Editing a nanobody against aspartate 1-decarboxylase

The target is aspartate 1-decarboxylase from Bacteroidota: MKNYIHVLKSKIHRATVTQAELDYFGSITIDKNLMDATDIKPFEKVLITNMRNGARLETYALEGTPGTGEICMNGPSAHLVSPEDEILIMTFAMIPEEMASNHIPKVIFPADRNTRWDVYESQYH

The starting binder is a nanobody, numbered sequentially along its chain: EVQLVESGGGLVQPGGSLRLSCAASGFTLRDYIMAWFRQAPGKEREFVAESVLPGRTDYGASVVGRFTMSRDDSKNTVYLQMNSLRAEDTAVYYCAAVNILSLSPDFDYWGQGTLVTVSS

Co-folded model of the target and the binder:
Amino acid sequence: MKNYIHVLKSKIHRATVTQAELDYFGSITIDKNLMDATDIKPFEKVLITNMRNGARLETYALEGTPGTGEICMNGPSAHLVSPEDEILIMTFAMIPEEMASNHIPKVIFPADRNTRWDVYESQYH
Amino acid sequence: EVQLVESGGGLVQPGGSLRLSCAASGFTLRDYIMAWFRQAPGKEREFVAESVLPGRTDYGASVVGRFTMSRDDSKNTVYLQMNSLRAEDTAVYYCAAVNILSLSPDFDYWGQGTLVTVSS
Repeated sequence: MKNYIHVLKSKIHRATVTQAELDYFGSITIDKNLMDATDIKPFEKVLITNMRNGARLETYALEGTPGTGEICMNGPSAHLVSPEDEILIMTFAMIPEEMASNHIPKVIFPADRNTRWDVYESQYH
Repeated sequence: EVQLVESGGGLVQPGGSLRLSCAASGFTLRDYIMAWFRQAPGKEREFVAESVLPGRTDYGASVVGRFTMSRDDSKNTVYLQMNSLRAEDTAVYYCAAVNILSLSPDFDYWGQGTLVTVSS
């Protein structure tokens, strides 16, 4: 019997929140370039943690206009996250546990209000 | 056992410089985000600097341009070079670490702190 485990798939470390929109259904709008860099798909579930206050929430990703650096918290989640907050945005994949040592998560570090980023390559050694 | 040990704190005059060190043991810096925080008496802990990758360091607004964080992975040590020191830089300075793949916005490991006092 194989055991399946959840592993980190994508992590956007310290993205800057640019907008909060209470009057919309629950989601997070993310500049498409950031989504492409981390392989985050439209409607994919994301875990968000807030570096300012420690808040933790789950929501769904929506594509934002490429190149704008947009990170907009939509709906009730906007009560937990304010513009200019820095957040972690994470996704997970479910893989057979024997594949864990070969798994390479996609991790980026945004800069310049999310319009540029540095990439981390995980090493298993 | 993971340990972070800060050193290099002391008394310095305004406009002076000081270099802090943080020696890490129990893990390899390469896979960790390393940071400096400070806390003045009666105030909340303040972010000072974070090193996420070689060549990528981010600074708090109050110290940018005056402080430089660096890391030496071969010595498992991070540094904070503090220049143009001001009275408001007086605080206990803490080294902190978290695995780069952690889900937490918090740092898992903290040093005991080293006191920096800036006074005339």

Every structure here, and every gain, loss or tie in binding, is a computational estimate rather than a measurement.

Does E50P, in CDR2, improve, impair or maintain binding? Prediction: it likely impairs it severely. The binder's Glu50 hydrogen-bonds to target His13 and forms a salt bridge with target Arg14. Proline can do neither, and the variant has no reliable placement on the target.

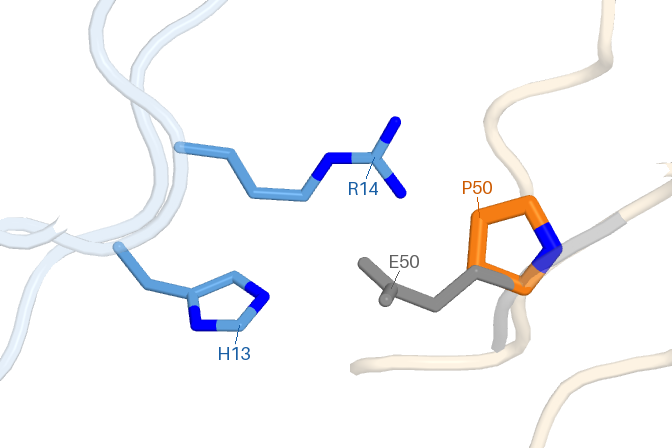
E50P is overlaid on the earlier pose near target His13 and Arg14, with the old side chain gray, the new one orange and target residues blue. Only one of the repeated predictions is pictured each time, with dashes for its possible hydrogen bonds; the text goes by what most predictions agree on, which may be fewer bonds.

Is the effect of S102L, in CDR3, positive, negative or null? Prediction: strongly negative. Ser102 hydrogen-bonds to target Lys11 through its backbone. Leucine has the same backbone atoms, yet the complex becomes uncertain, suggesting that a bulky, nonpolar side chain does not fit here.

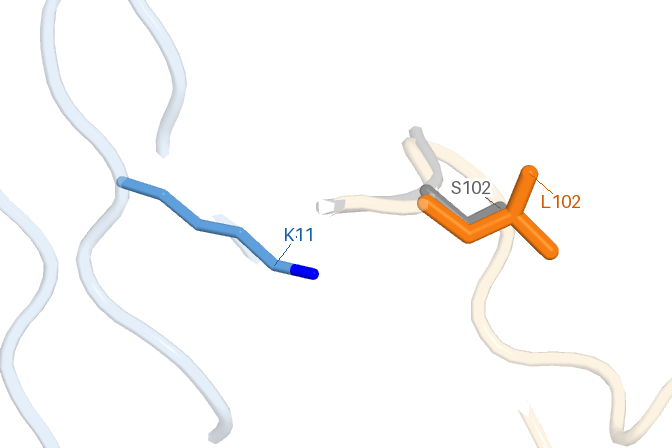
S102L is shown beside target Lys11.

Is I100G, in CDR3, expected to enhance or reduce affinity? Prediction: reduce it. Ile100 makes another backbone hydrogen bond to target Lys11 and rests against target Tyr120. Glycine yields no dependable pose, perhaps because it removes that hydrophobic contact and loosens the loop.

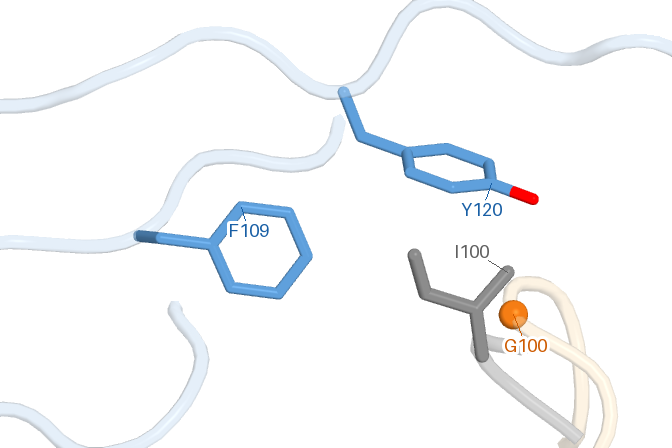
I100G is shown with target Phe109 and Tyr120.

Will S104P, in CDR3, improve, impair or maintain binding? Prediction: it likely impairs it. Ser104 only grazes target Leu88, so lost contacts hardly explain why the pose becomes doubtful. A second proline directly before the binder's Pro105 may restrict the loop too much.

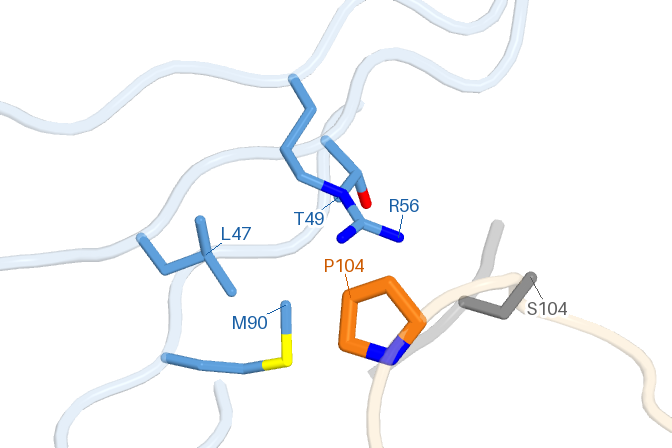
S104P is shown with target Leu47, Thr49, Arg56 and Met90.

Is the effect of L103V, in CDR3, positive, negative or null? Prediction: positive. Like leucine, valine sits against the target's hydrophobic Met90 and Phe92, and the binder's Leu101 now also reaches target Tyr120. The shorter side chain may let the loop settle more closely. This becomes the best design so far, and the next edits build on it.

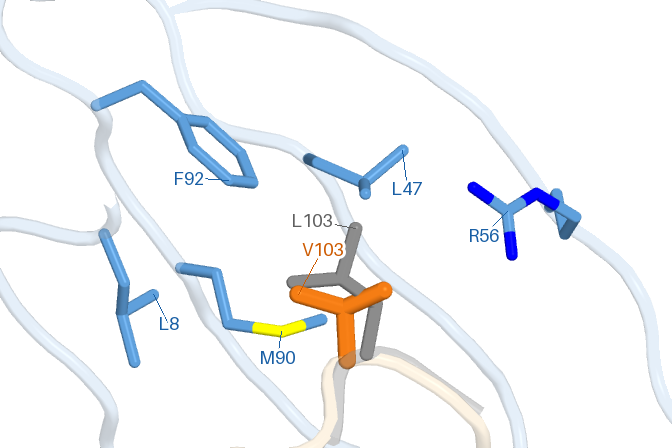
L103V is shown among target Leu8, Leu47, Arg56, Met90 and Phe92.

Should I33V, in CDR1, enhance or reduce affinity? Prediction: it is expected to reduce it. Both side chains touch target His13, so the contacts offer no clear explanation. Valine, one carbon smaller, may fill the space less well. Ile33 stays.

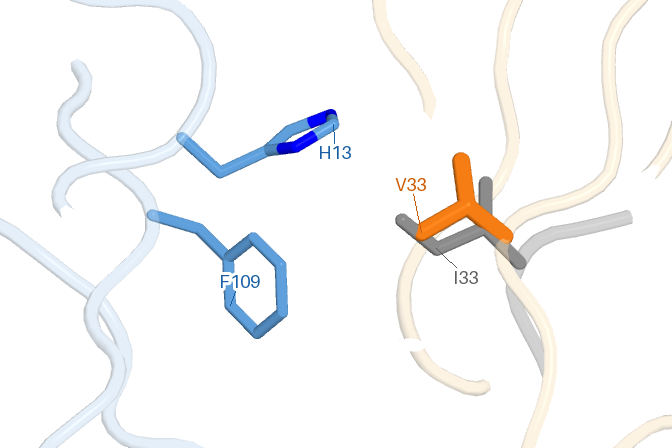
I33V is shown with target His13 and Phe109.

Does S102I, in CDR3, improve, impair or maintain binding? Prediction: it likely impairs it greatly. As with leucine, no trustworthy pose emerges. Two differently branched hydrophobic residues now point to the same inference: the backbone bond to target Lys11 may depend on a small or polar side chain.

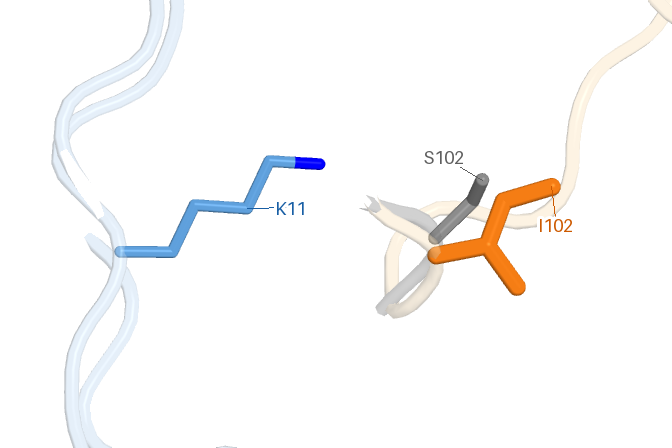
S102I is shown beside target Lys11.

Is the effect of P54G, in CDR2, positive, negative or null? Prediction: strongly negative. Pro54 has no consistent contact with the target, yet glycine leaves the binder's placement unresolved. Exchanging the most constrained residue for the most flexible may unsettle the neighbours that do make contact.

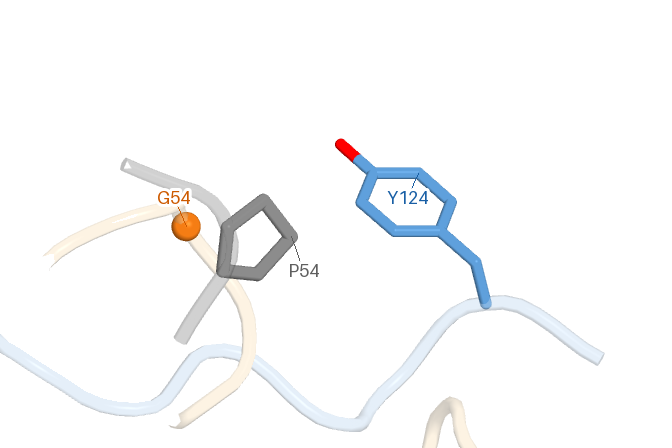
P54G is shown with target Tyr124.

Is P105F, in CDR3, expected to enhance or reduce affinity? Prediction: neither. The binder's Pro105 lies against target Thr49 and Met51; phenylalanine keeps these and adds Arg14, Asn50, Ile87 and Leu88. Elsewhere, binder Phe47 gains target Met51, and binder Ile100 gains target Phe109. However, binder Ile33 loses target His13, and binder Glu50 no longer nestles against target Arg14. The changes appear to cancel, and proline is retained.

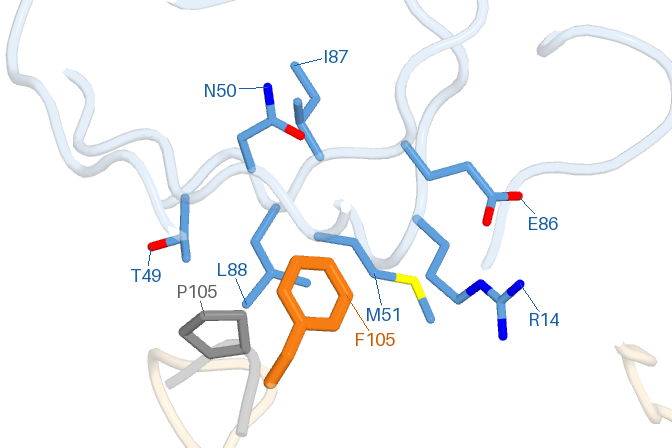
P105F is shown with target Arg14, Thr49, Asn50, Met51, Glu86, Ile87 and Leu88.

Will P54S, in CDR2, improve, impair or maintain binding? Prediction: it likely impairs it. Serine, like proline, makes no lasting target contact, and a new contact between binder Ile100 and target Phe109 does not compensate. Serine costs less than glycine did, consistent with this position needing a restrained backbone.

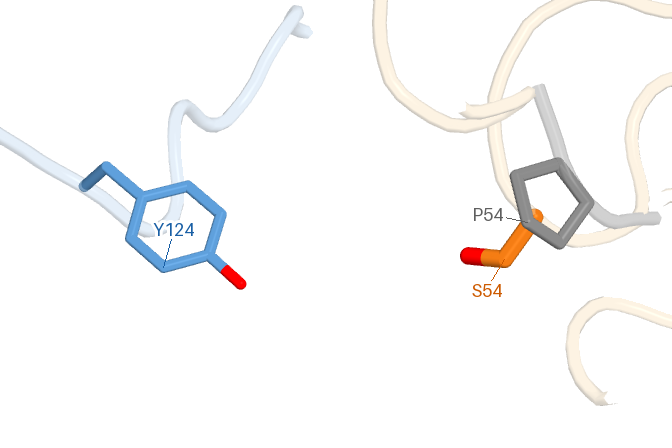
P54S is shown with target Tyr124.

Is the effect of I33Y/L101I, in CDR1 and CDR3, positive, negative or null? Prediction: strongly negative. Ile33 touches target His13, while Leu101 meets the target's Leu8, Pro105 and Tyr120. The variant cannot be placed with confidence. Tyrosine may be too large, or isoleucine wrongly branched, but the pair does not reveal which matters.

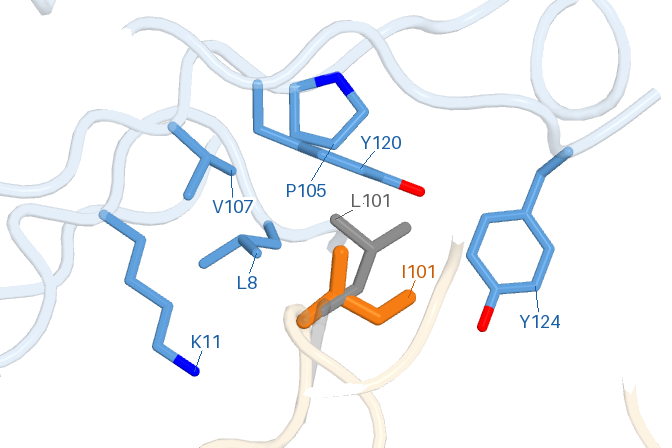
The L101I edit is shown with target Leu8, Lys11, Pro105, Val107, Tyr120 and Tyr124.

Should R56Y, in CDR2, enhance or reduce affinity? Prediction: it is expected to reduce it sharply. The binder's Arg56 lies along target Phe109, hydrogen-bonds to the backbone of target Phe109 and Pro110, and forms a salt bridge with target Asp118. Tyrosine gives no reliable pose, possibly because its long, rigid side chain cannot present a donor to these partners.

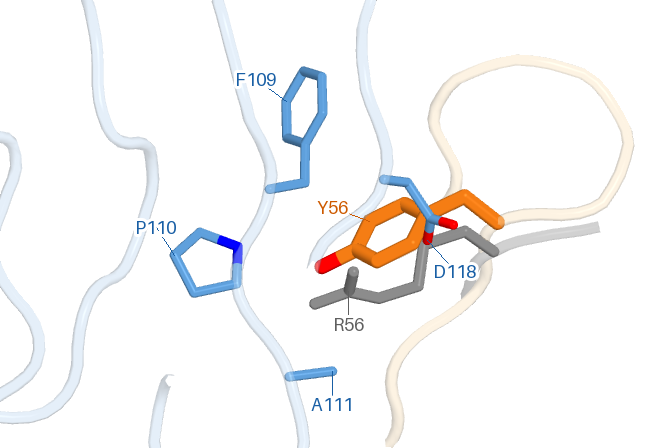
R56Y is shown with target Phe109, Pro110, Ala111 and Asp118.

Does R30E/I100F, in CDR1 and CDR3, improve, impair or maintain binding? Prediction: it likely impairs it severely. Arg30 touches target Gln123, and Ile100 engages target Lys11 and Tyr120. With a reversed charge at one site and a bulky ring at the other, the complex is uncertain. Either edit, or both, could be responsible.

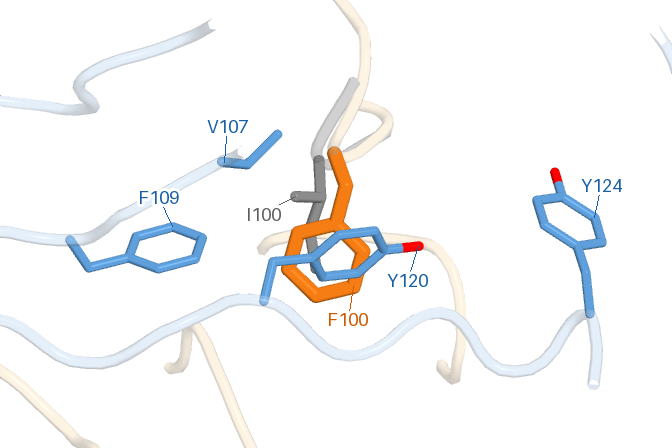
The I100F edit is shown with target Val107, Phe109, Tyr120 and Tyr124.

Is the effect of R56H/D58F, both in CDR2, positive, negative or null? Prediction: positive. His56 still touches target Phe109 and bonds to the target's Pro110 backbone. It gives up the Phe109 backbone bond, and a hydrogen bond replaces the salt bridge to target Asp118. Asp58 had no stable contact, whereas Phe58 lies against target Arg14, a natural partner for an aromatic ring. Binder Ile100 also gains target Phe109. Neither edit can be credited alone, and both enter the best design so far.

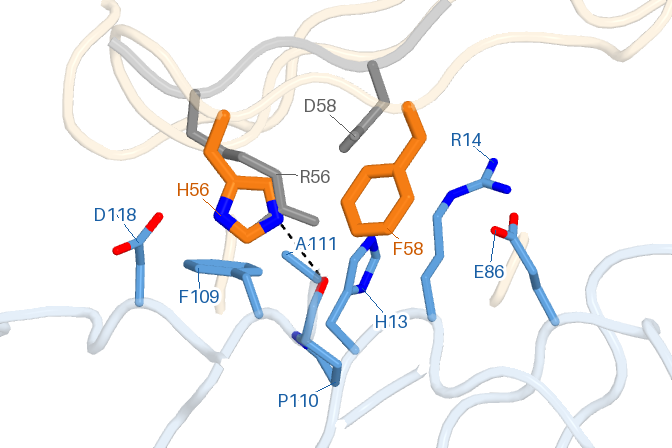
R56H/D58F is shown with target His13, Arg14, Glu86, Phe109, Pro110, Ala111 and Asp118.

Is E50G, in CDR2, expected to enhance or reduce affinity? Prediction: reduce it greatly. Glycine removes the carboxylate that engages target His13 and Arg14, and no convincing pose remains. Since rigid proline and flexible glycine both fare badly, the missing acidic side chain is the likeliest cause.

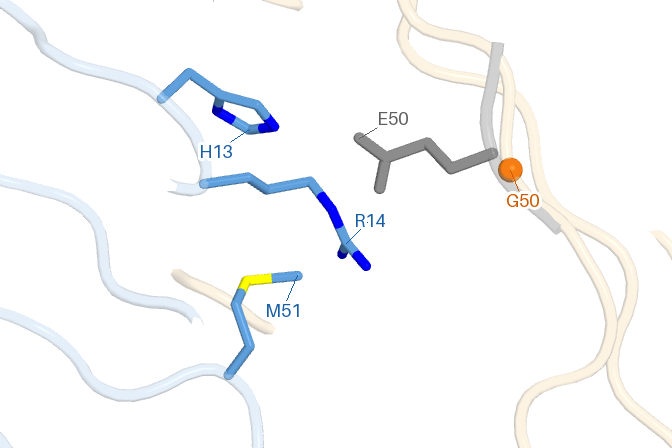
E50G is shown with target His13, Arg14 and Met51.

Will V52P, in CDR2, improve, impair or maintain binding? Prediction: it likely improves it. Proline keeps valine's contact with target Phe109, and binder His56 now hydrogen-bonds to the Phe109 backbone as well. The ring may hold the loop in a shape that suits this bond. The edit is kept.

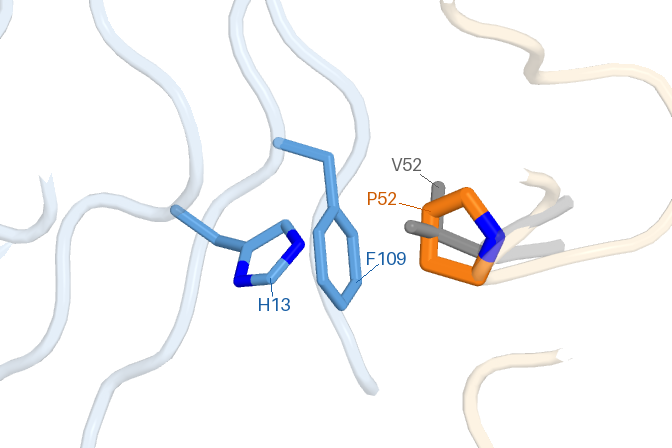
V52P is shown with target His13 and Phe109.

The best design overall carries V52P/R56H/D58F/L103V. It has a confidently modelled interface and is predicted to bind far better than the starting nanobody.

Its sequence is: EVQLVESGGGLVQPGGSLRLSCAASGFTLRDYIMAWFRQAPGKEREFVAESPLPGHTFYGASVVGRFTMSRDDSKNTVYLQMNSLRAEDTAVYYCAAVNILSVSPDFDYWGQGTLVTVSS

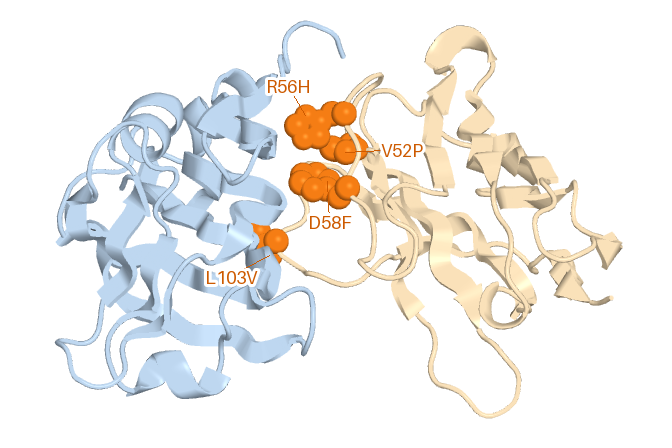
The final complex is shown with the target pale blue, the binder pale orange and the changed side chains as orange spheres.

What does this target want from a binder? Around its His13 and Arg14, the predictions favor an acidic residue at binder position 50, supported by Ile33, framework Phe47 and Phe58. Along the target's Phe109, Pro110 and Asp118, they favor nonpolar Pro52 and Leu53, plus a side chain at 56 that donates hydrogen bonds: arginine, or histidine as tested together with Phe58. Binder Pro54 appears to serve by shaping that loop.

In CDR3, the predictions favor Ile100 and small Ser102, whose backbones bond to target Lys11. Aliphatic Ile100 and Leu101 cover target Tyr120, which also hydrogen-bonds to binder Asp31 in CDR1. Compact Val103 suits target Met90 and Phe92, while binder position 105 accepts proline or phenylalanine against target Thr49 and Met51.

The predictions argue against losing the acid at 50, placing bulky hydrophobic residues at 102, shrinking 33 or 100, loosening 54, or introducing tyrosine at 56 or proline at 104. They favor a close fit that preserves the polar anchors over simply adding contacts.